A proline in an exposed loop, with an arginine close by, was the landmark of this site on serine O-acetyltransferase from Moraxellaceae. The binder was a helical minibinder of 93 residues. All structures and binding outcomes below were predicted from models of the complex, not measured.

Target sequence: MFINVNEVKEIIHNQIQAALWECCHPNFATLVSDHRNYGTLIDVIFEDATAYSNKDPASRACLFSILQGYTSFKATLHYRIANFIYKQIDVEEKHHFSILISNRGKILSGAELHYKSDIGRSFILDHGFGTVIGETSIVGNHCYFLGGVVLGATGIANNPLARRHPKIGNNVEIGAFSRLFGNIEIGNDVFIGPHCVVAEDIPNGCKVIKKSTNQVVKQIL

Starting binder: SRAEVEEFFRQLEKMSPEEIREVARQLIKEAEAEYEKLKGDNDKEALGELLEAALAMLRLFRMIRRDRGRLTEEEIAERDQAQEFESEVISAM

In silico complex, binder last:
């Protein structure tokens, strides 16, 4: 696949502006695009898209199809915009606008990526439906999450500023329908298989798998 | 061409992780040298080709991990170098 960098960045720009026009208003969309770090926002989203296109070693999805058509990528796109507003845009309404954008991403994808969470570069959300990344989550760079993954808190939190969600290292893969709970730390280069429940720290380079339960196959005739 | 790239990756599926790693090391050296020549030269087609090379390098490390189940510390450093290179190419001019 031969990539035209300017064409891709232009599509990303148009998608950011479309989200801002839809969820907020044109004057705010201009304020966002005039921000000195707006080019970095585009670059981060570009890295997410190229990571997504490159996830299968045997083949690669068309970058334009991902940007324009993949609903799980819409979750990531709206998270990046909402998080950029939250962190970079100094207006009174920033939380309101971040929530509007984040809610749109959830509607389009079925995934809830909290706009206050910290998700590193080149994030892959594959399938995505049912994935929840809670408010105080920290996710490193080059992580790969499937659908139905939950980064959740444990029980009642009395300190709203404290981290109560997992911290995930770099290059971590989390399989479908796995749930991680509490202020645990997951190291770099960890693999978590599907259907795991993790409530403890996991060192770098470890693999977490759930052993299968027995199933009985009987011929009925 | 695309057909040549697809055939290249099909052939790599038959190679050992050690052979795949050597291919990746050669690709990163060649791509970084080419990037240094193009740095500051807003050549969109050349930047696109370098990005394709970076993505190919990252696919090779995924192939190694898939086959062996993990990367060695040296392979992690090389994968991280390729990841940083991709980011640099995207942000370049």
């Amino acid at each position: 696949m031969f990539i035209n960098v300017n064409e891709v960045k232009e599509i990303i720009h148009n998608q950011i502006q479309a989200a801002l026009w839809e969820c907020c208003h044109p004057n705010f969309a201009t304020l966002v695009s005039d921000h000195r770090n707006y080019g970095t926002l585009i670059d981060v989203i570009f890295e997410d898209a190229t990571a997504y296109s490159n996830k299968d070693p045997a083949s690669r999805a068309c970058l334009f199809s991902i940007l324009q058509g993949y609903t799980s990528f819409k979750a990531t796109l709206h998270y990046r915009i909402a998080n950029f507003i939250y962190k970079q845009i100094d207006v009174e309404e920033k939380h309101h606008f971040s929530i509007l954008i984040s809610n749109r991403g959830k509607i389009l994808s079925g995934a809830e990526l909290h706009y206050k969470s910290d998700i590193g570069r080149s994030f892959i959300l594959d399938h995505g439906f049912g994935t929840v990344i809670g408010e105080t989550s920290i996710v490193g760079n080059h992580c790969y999450f499937l659908g139905g993954v939950v980064l959740g808190a444990t029980g009642i939190a009395n300190n709203p500023l404290a981290r109560r969600h997992p911290k995930i290292g770099n290059n971590v893969e989390i399989g479908a329908f796995s749930r991680l709970f509490g202020n645990i730390e997951i190291g770099n280069d960890v693999f978590i298989g599907p259907h795991c429940v993790v409530a403890e720290d996991i060192p770098n380079g470890c693999k977490v798998i759930k052993k299968s339960t027995n199933q009985v196959v009987k011929q009925i005739l | 061409s695309r057909a040549e790239v697809e055939e290249f990756f099909r052939q790599l599926e038959k190679m050992s992780p050690e052979e795949i790693r050597e291919v990746a090391r050669q690709l990163i050296k060649e791509a970084e040298a080419e990037y240094e020549k193009l740095k500051g030269d807003n050549d969109k087609e050349a930047l696109g080709e370098l990005l394709e090379a970076a993505l190919a390098m990252l696919r090779l490390f995924r192939m190694i991990r898939r086959d062996r189940g993990r990367l060695t510390e040296e392979e992690i450093a090389e994968r991280d170098q390729a990841q940083e290179f991709e980011s640099e190419v995207i942000s370049a001019m």

The binder's third helix ran from the target's N-terminus past Phe46, Thr50 and Asn54 to that loop, which carries Pro57 and Arg60. Its fourth helix reached target Glu47, His142, Asn171 and Asp189. Each round made several replacements in the template, meaning the best design so far.

## Round 1: L47V/L58K/R79K

L47V/L58K/R79K was disfavored by the calculation, so the starting design remained the template. Binder Arg79 had formed a salt bridge with target Asp189. Lysine kept its hydrogen bond to target Asn171 and leaned on His142, but lost the bridge, suggesting that positive charge alone could not replace arginine's reach and broad guanidinium group. The binder's Val47 and Lys58 only grazed the target.

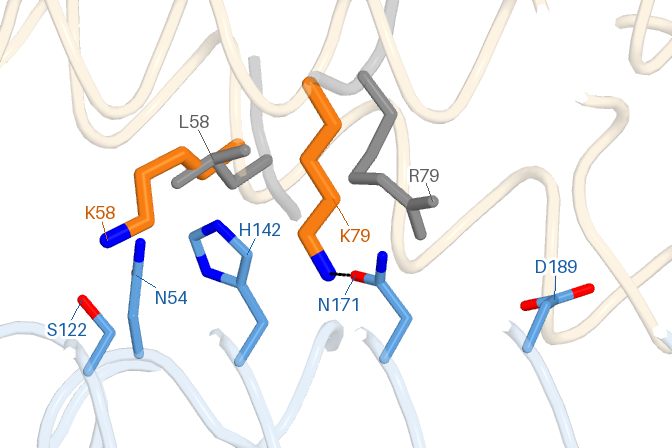
R79K and L58K, with old side chains in gray, new ones in orange, and target Asn54, Ser122, His142, Asn171 and Asp189 in blue. Each close-up shows one of several predicted models, with close polar atoms joined by dashes; the text follows the consensus of the predictions, so the two can differ.

## Round 2: R2K/L55F/R59D

By the score, R2K/L55F/R59D was far inferior to the template. Binder Arg59 had donated a hydrogen bond to the backbone of target Pro57, which aspartate cannot do. Asp59 paired with target Arg60 instead, while binder Glu52 lost its own bridge to that arginine. Binder Phe55 still lay against target Thr50 and Asn54 but lost the backbone hydrogen bond to Asn54, and Lys2 made no lasting contact. Either change on the third helix could have been responsible.

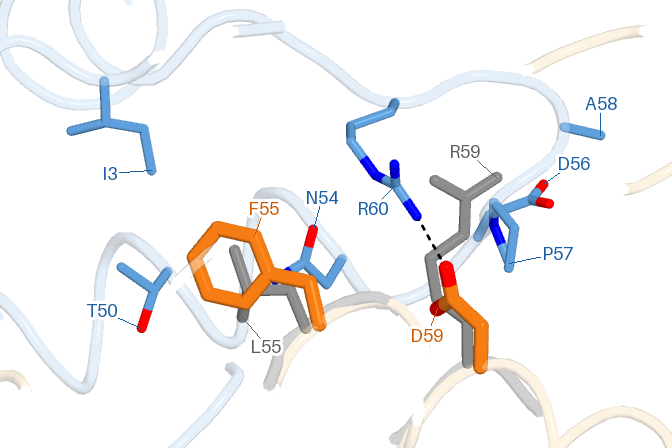
L55F and R59D with target Ile3, Thr50, Asn54, Pro57 and Arg60.

## Round 3: E13D/I76V/Q83L

The calculation disfavored E13D/I76V/Q83L. At binder position 83, leucine preserved glutamine's packing against target His142 but had no amide to hydrogen-bond with Asn171. The binder's shorter Val76 and Asp13 also drew back from target Asp189 and Ala58, respectively, so several small losses may have added up.

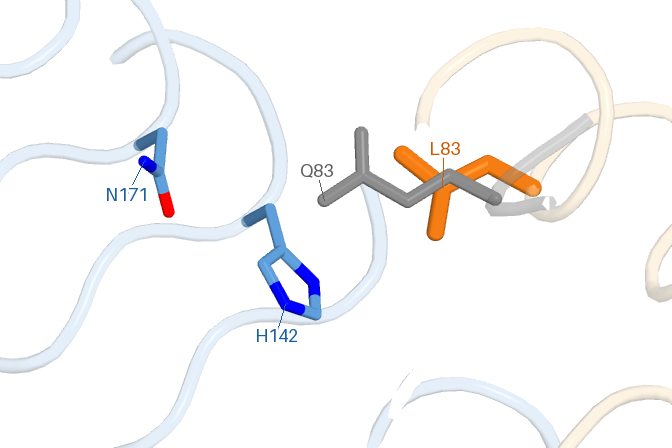
Q83L beside target His142 and Asn171.

## Round 4: K44L/L47A

K44L/L47A was about level with the template by the score and was not kept. Binder Leu44 rested on target Asn6 as lysine had, and Ala47 merely brushed target Val5. This edge of the interface seemed to have little need for the lysine's charge.

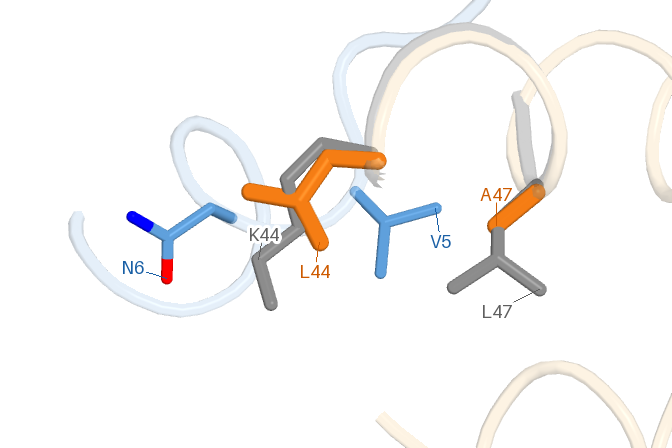
K44L and L47A near target Val5 and Asn6.

## Round 5: E13F/L55A

E13F/L55A came out inferior by the score. Binder Leu55 had covered target Thr50 and Asn54, whereas alanine hardly reached Asn54, and binder Glu86 lost its hydrogen bond to Thr50. Binder position 13 skimmed target Ala58 both before and after, making the missing leucine bulk the likelier cause.

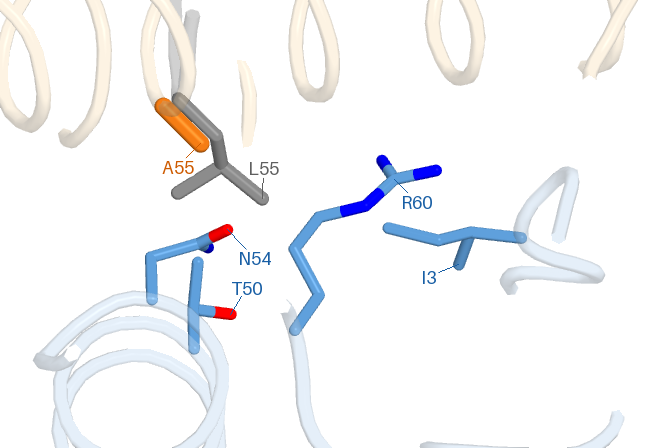
L55A with target Ile3, Thr50, Asn54 and Arg60.

## Round 6: I20R/E32P/M63E

The calculation was essentially indifferent to I20R/E32P/M63E, and the template stayed. Binder positions 20 and 32 had no stable target contact, and Glu63 lay against target Pro57 as methionine had. Proline usually strains a helix, but no net penalty showed here.

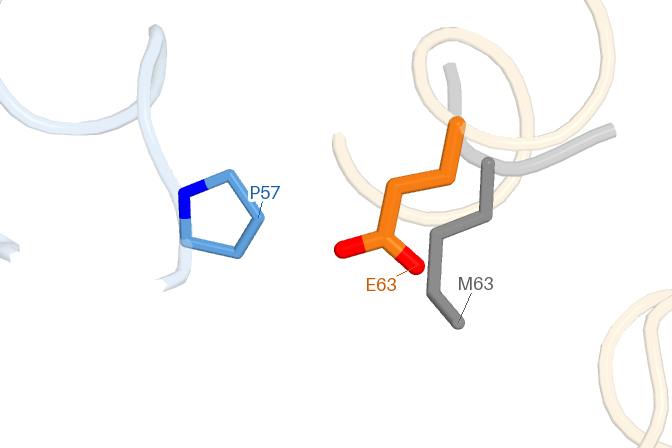
M63E next to target Pro57.

## Round 7: R79E/E86K

The double charge reversal R79E/E86K was disfavored by the calculation. Glutamate at binder position 79 gave up the salt bridge to target Asp189 and the hydrogen bond to Asn171, and binder Gln83 lost its Asn171 bond too. Binder Lys86 still bonded to target Thr50 and added Ser122. As in round 1, suspicion fell on the loss of Arg79.

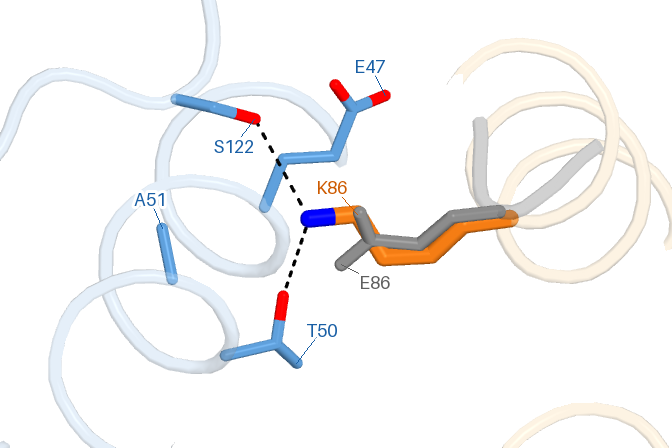
E86K among target Glu47, Thr50, Ala51 and Ser122.

## Round 8: E52I/Q83N

E52I/Q83N was inferior to the template by the score. Binder Ile52 stayed against target Ile3 but could not replace glutamate's salt bridge with Arg60. Binder Asn83, a methylene shorter than glutamine, still met target His142 but no longer bonded to Asn171. Both replacements kept packing and shed a polar interaction, which plausibly explained the result.

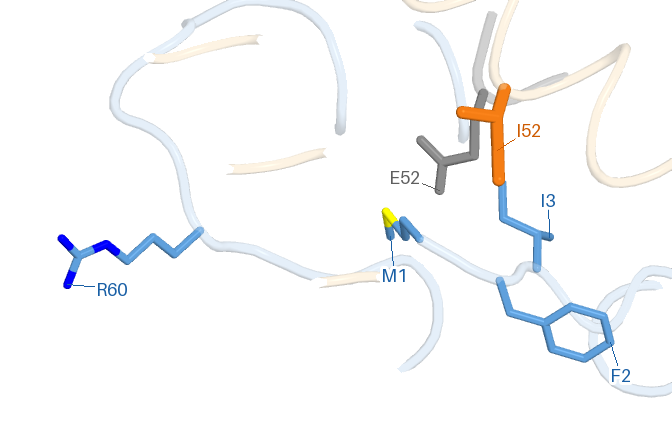
E52I with target Met1, Phe2, Ile3 and Arg60.

## Round 9: A3E/V5Y/E86Q

A3E/V5Y/E86Q was favored by the calculation and became the template. Binder Val5 had made no lasting contact, but tyrosine reached from the first helix to pack against target Phe2 and hydrogen-bond with Arg60, a pairing well suited to an aromatic ring with a hydroxyl. Binder Arg59 also moved away from the like charge of target Arg60 and gained a bond to the Ala58 backbone.

Binder Glu3 stayed clear of the target, and Gln86 lost glutamate's hydrogen bond to target Thr50. The tyrosine was thus the most plausible contributor, although it was never tested alone.

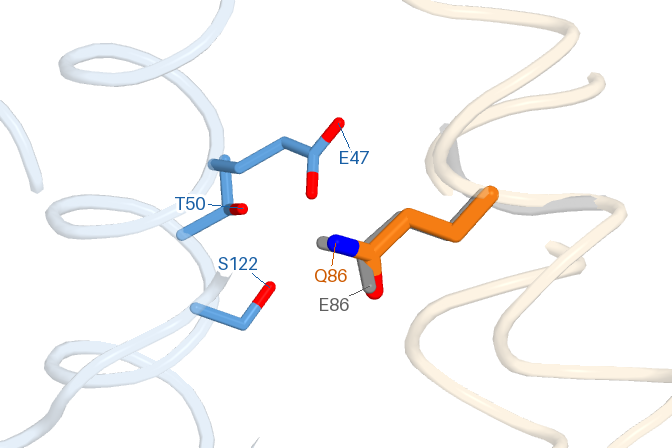
E86Q near target Glu47, Thr50 and Ser122.

## Round 10: E45I/R59E

Against the new template, E45I/R59E was strongly disfavored by the calculation. Binder Glu59 still touched target Pro57 but lost arginine's hydrogen bonds to the Pro57 and Ala58 backbone. Binder Ile45 also let go of target Met1. Despite the nearby target Arg60, the loop's carbonyls appeared to suit a donor better than an acid.

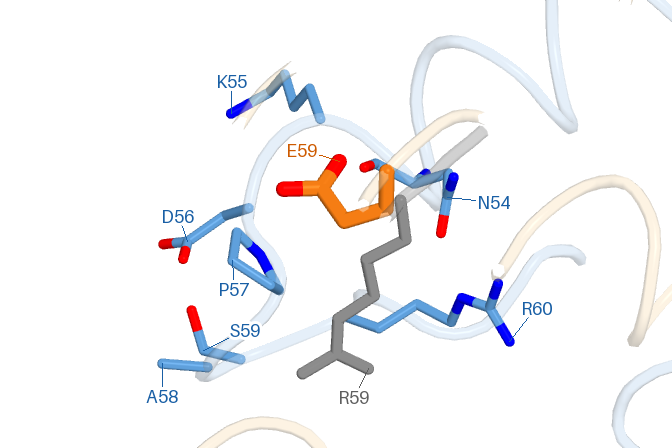
R59E along the target stretch from Asn54 to Arg60.

## Round 11: I76K/M93L

I76K/M93L proved superior by the score, and both replacements were carried forward. Binder Ile76 had only brushed target Asp189, while lysine settled against it with a complementary charge, though no salt bridge appeared. At the binder's C-terminus, Leu93 kept methionine's contact with target Val5 and added Phe46, extending the hydrophobic packing. Either or both could have produced the gain.

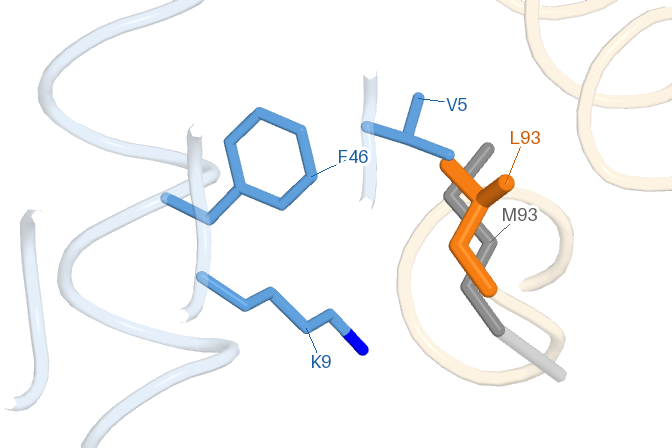
M93L with target Val5, Lys9 and Phe46.

## Round 12: F9H/R62W/S87T

The calculation heavily disfavored F9H/R62W/S87T relative to the updated template. Binder Arg62 had lain against target Asn54 and bonded to its backbone, and tryptophan traded both interactions for packing on target Lys55. Binder Thr87 retained serine's hydrogen bond to target Glu47. That pointed toward position 62, although His9, which had no stable target contact, might have disturbed the binder's own packing.

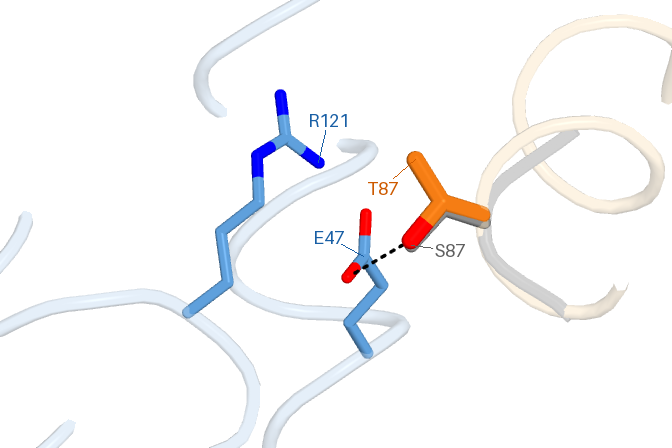
S87T beside target Glu47 and Arg121.

## Round 13: F9H/R59N

F9H/R59N was inferior by the score. Binder Asn59 stayed on target Pro57 but hydrogen-bonded to Asn54 in place of the Pro57 backbone, perhaps for lack of reach. Binder His9 again sat off the interface. Since this decline was milder than in round 12, F9H alone probably did not explain that earlier one.

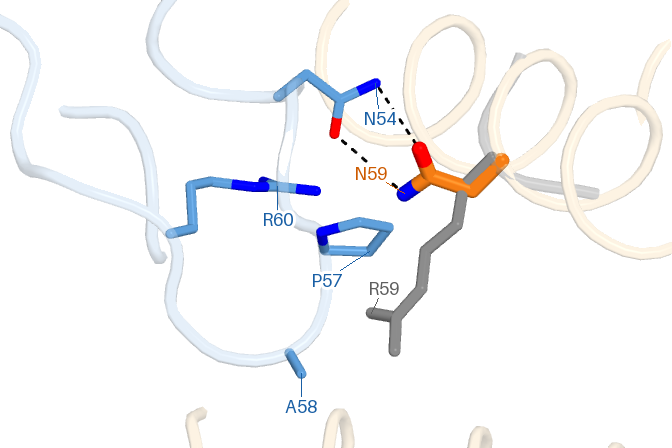
R59N with target Asn54, Pro57, Ala58 and Arg60.

## Round 14: E52F/R59N/R62W

By the score, E52F/R59N/R62W was greatly inferior. Binder Phe52 lost the salt bridge to target Arg60, Asn59 scarcely met the loop, and Trp62 lay on target Pro57 without arginine's bond to Asn54. Binder Leu55 lost its backbone bond to Asn54 as well. Aromatic bulk apparently could not make up for the third helix's polar network.

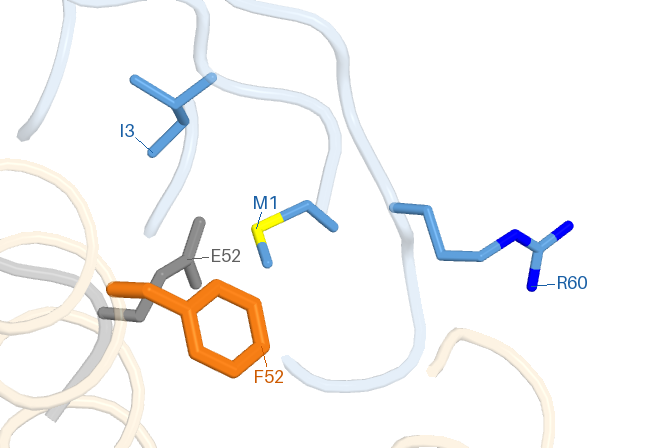
E52F near target Met1, Ile3 and Arg60.

## Round 15: R2M/R59Y/Q83Y

R2M/R59Y/Q83Y was disfavored by the calculation. Binder Tyr83 reproduced glutamine's contacts with target His142 and Asn171, and Met2 only grazed target Met1. Binder Tyr59 rested on target Pro57 without the backbone hydrogen bond. That seemed the likeliest cost, though binder Lys76 also slipped off target Asp189.

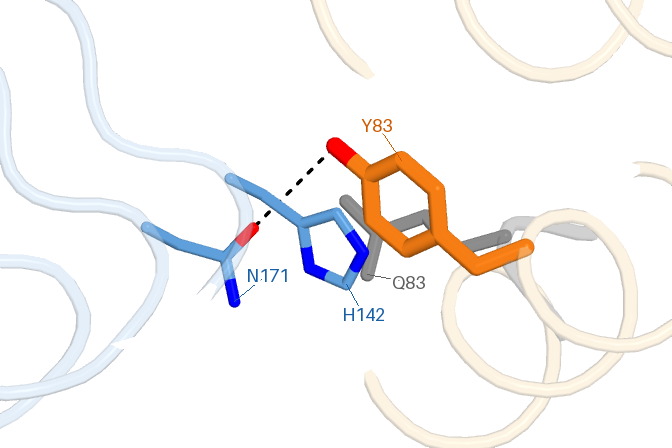
Q83Y beside target His142 and Asn171.

## Round 16: R2E/E52F

R2E/E52F finished inferior to the template by the score. Binder Glu2 gained a hydrogen bond to the backbone of target Met1, and Phe52 packed against target Phe2 and Ile3. The lost salt bridge between binder Glu52 and target Arg60 presumably outweighed these additions, consistent with rounds 8 and 14.

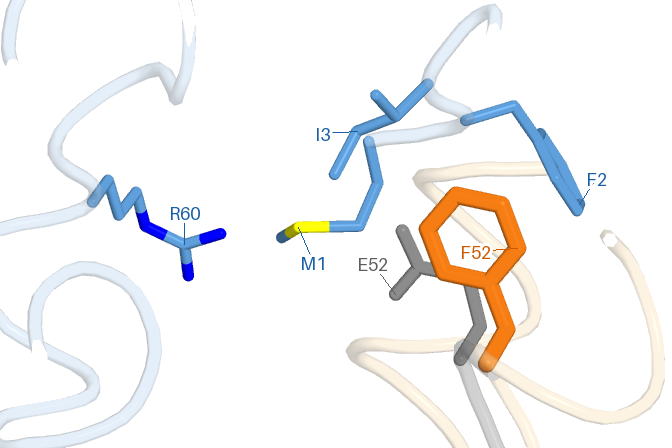
E52F with target Met1, Phe2, Ile3 and Arg60.

## Round 17: E6I/L93M

E6I/L93M was sharply disfavored by the calculation. Restoring methionine at binder position 93 kept the contact with target Val5 but gave up Phe46, mirroring round 11. Binder Ile6 lost glutamate's faint touch on target Pro57. The direction supported a role for Leu93, but these modest contact changes did not explain the size of the drop.

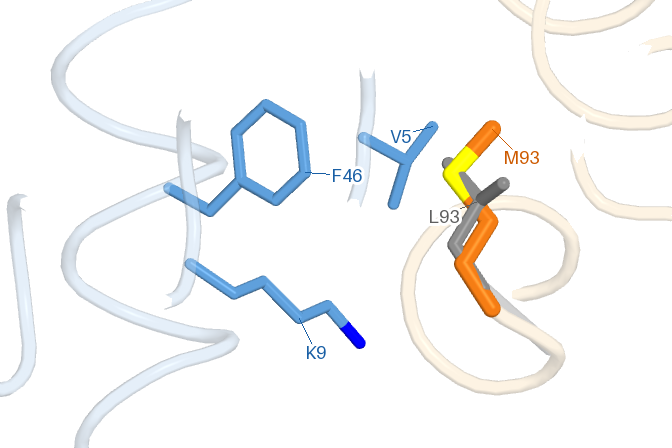
L93M with target Val5, Lys9 and Phe46.

## Round 18: K44H/R59F/D80G

The calculation disfavored K44H/R59F/D80G. Binder Phe59 covered target Pro57 but had no donor for its backbone. Binder His44 remained as peripheral as lysine, while Gly80 lost a slight contact with target Asn171 and may have loosened the fourth helix.

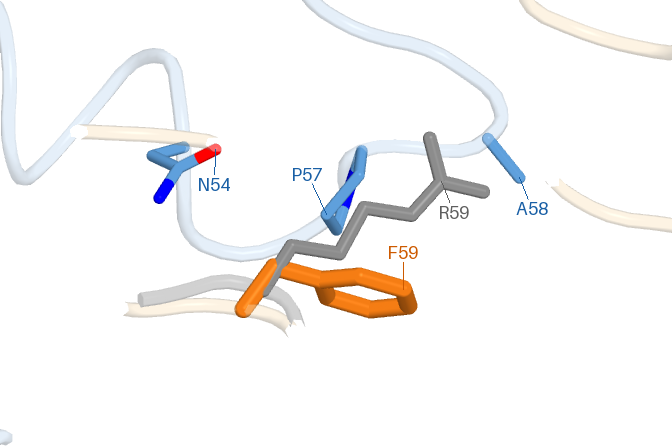
R59F near target Asn54, Pro57 and Ala58.

## The final design and its lessons

The best design was the template from round 11, carrying A3E/V5Y/I76K/E86Q/M93L. It was far superior to the start by the score, and its interface was predicted with confidence.

Final binder: SREEYEEFFRQLEKMSPEEIREVARQLIKEAEAEYEKLKGDNDKEALGELLEAALAMLRLFRMIRRDRGRLTEEEKAERDQAQEFQSEVISAL

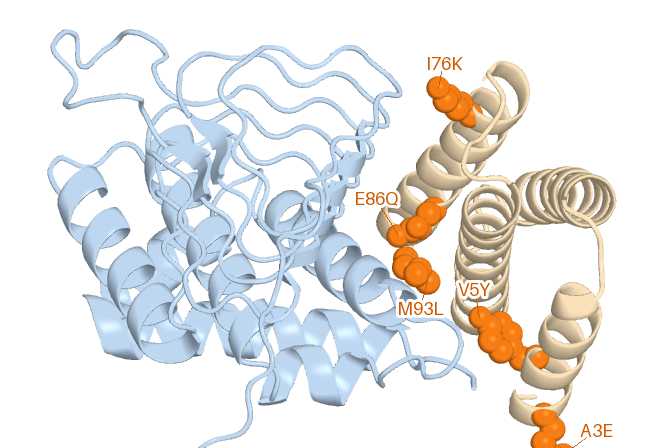
The whole final complex, with the target in pale blue, the binder in pale orange, and side chains that differ from the start as orange spheres.

Because replacements always came in groups, the preferences at single positions were inferences. On the binder's third helix, the predictions favored an acid at 52 facing target Arg60, leucine at 55 over Thr50 and Asn54, and arginines at 59 and 62 to reach the backbone of Pro57 and Asn54. On the first helix, they favored a design with tyrosine at 5, within reach of target Phe2 and Arg60.

On the fourth helix, the favored pattern was Lys76 and Arg79 toward target Asp189, a side chain at 83 long enough to hydrogen-bond with Asn171, and a small hydroxyl at 87 for Glu47. The binder's aliphatic Ile90, which was never varied, and Leu93 covered target Phe46.

Binder positions 44, 47 and 63 looked more tolerant. The changes to avoid, by these predictions, were shrinking Leu55, removing Arg79, returning 93 to methionine, and trading Glu52, Arg59 or Arg62 for hydrophobic bulk. Every design that replaced Arg59 was disfavored, and those with an acid there were strongly so.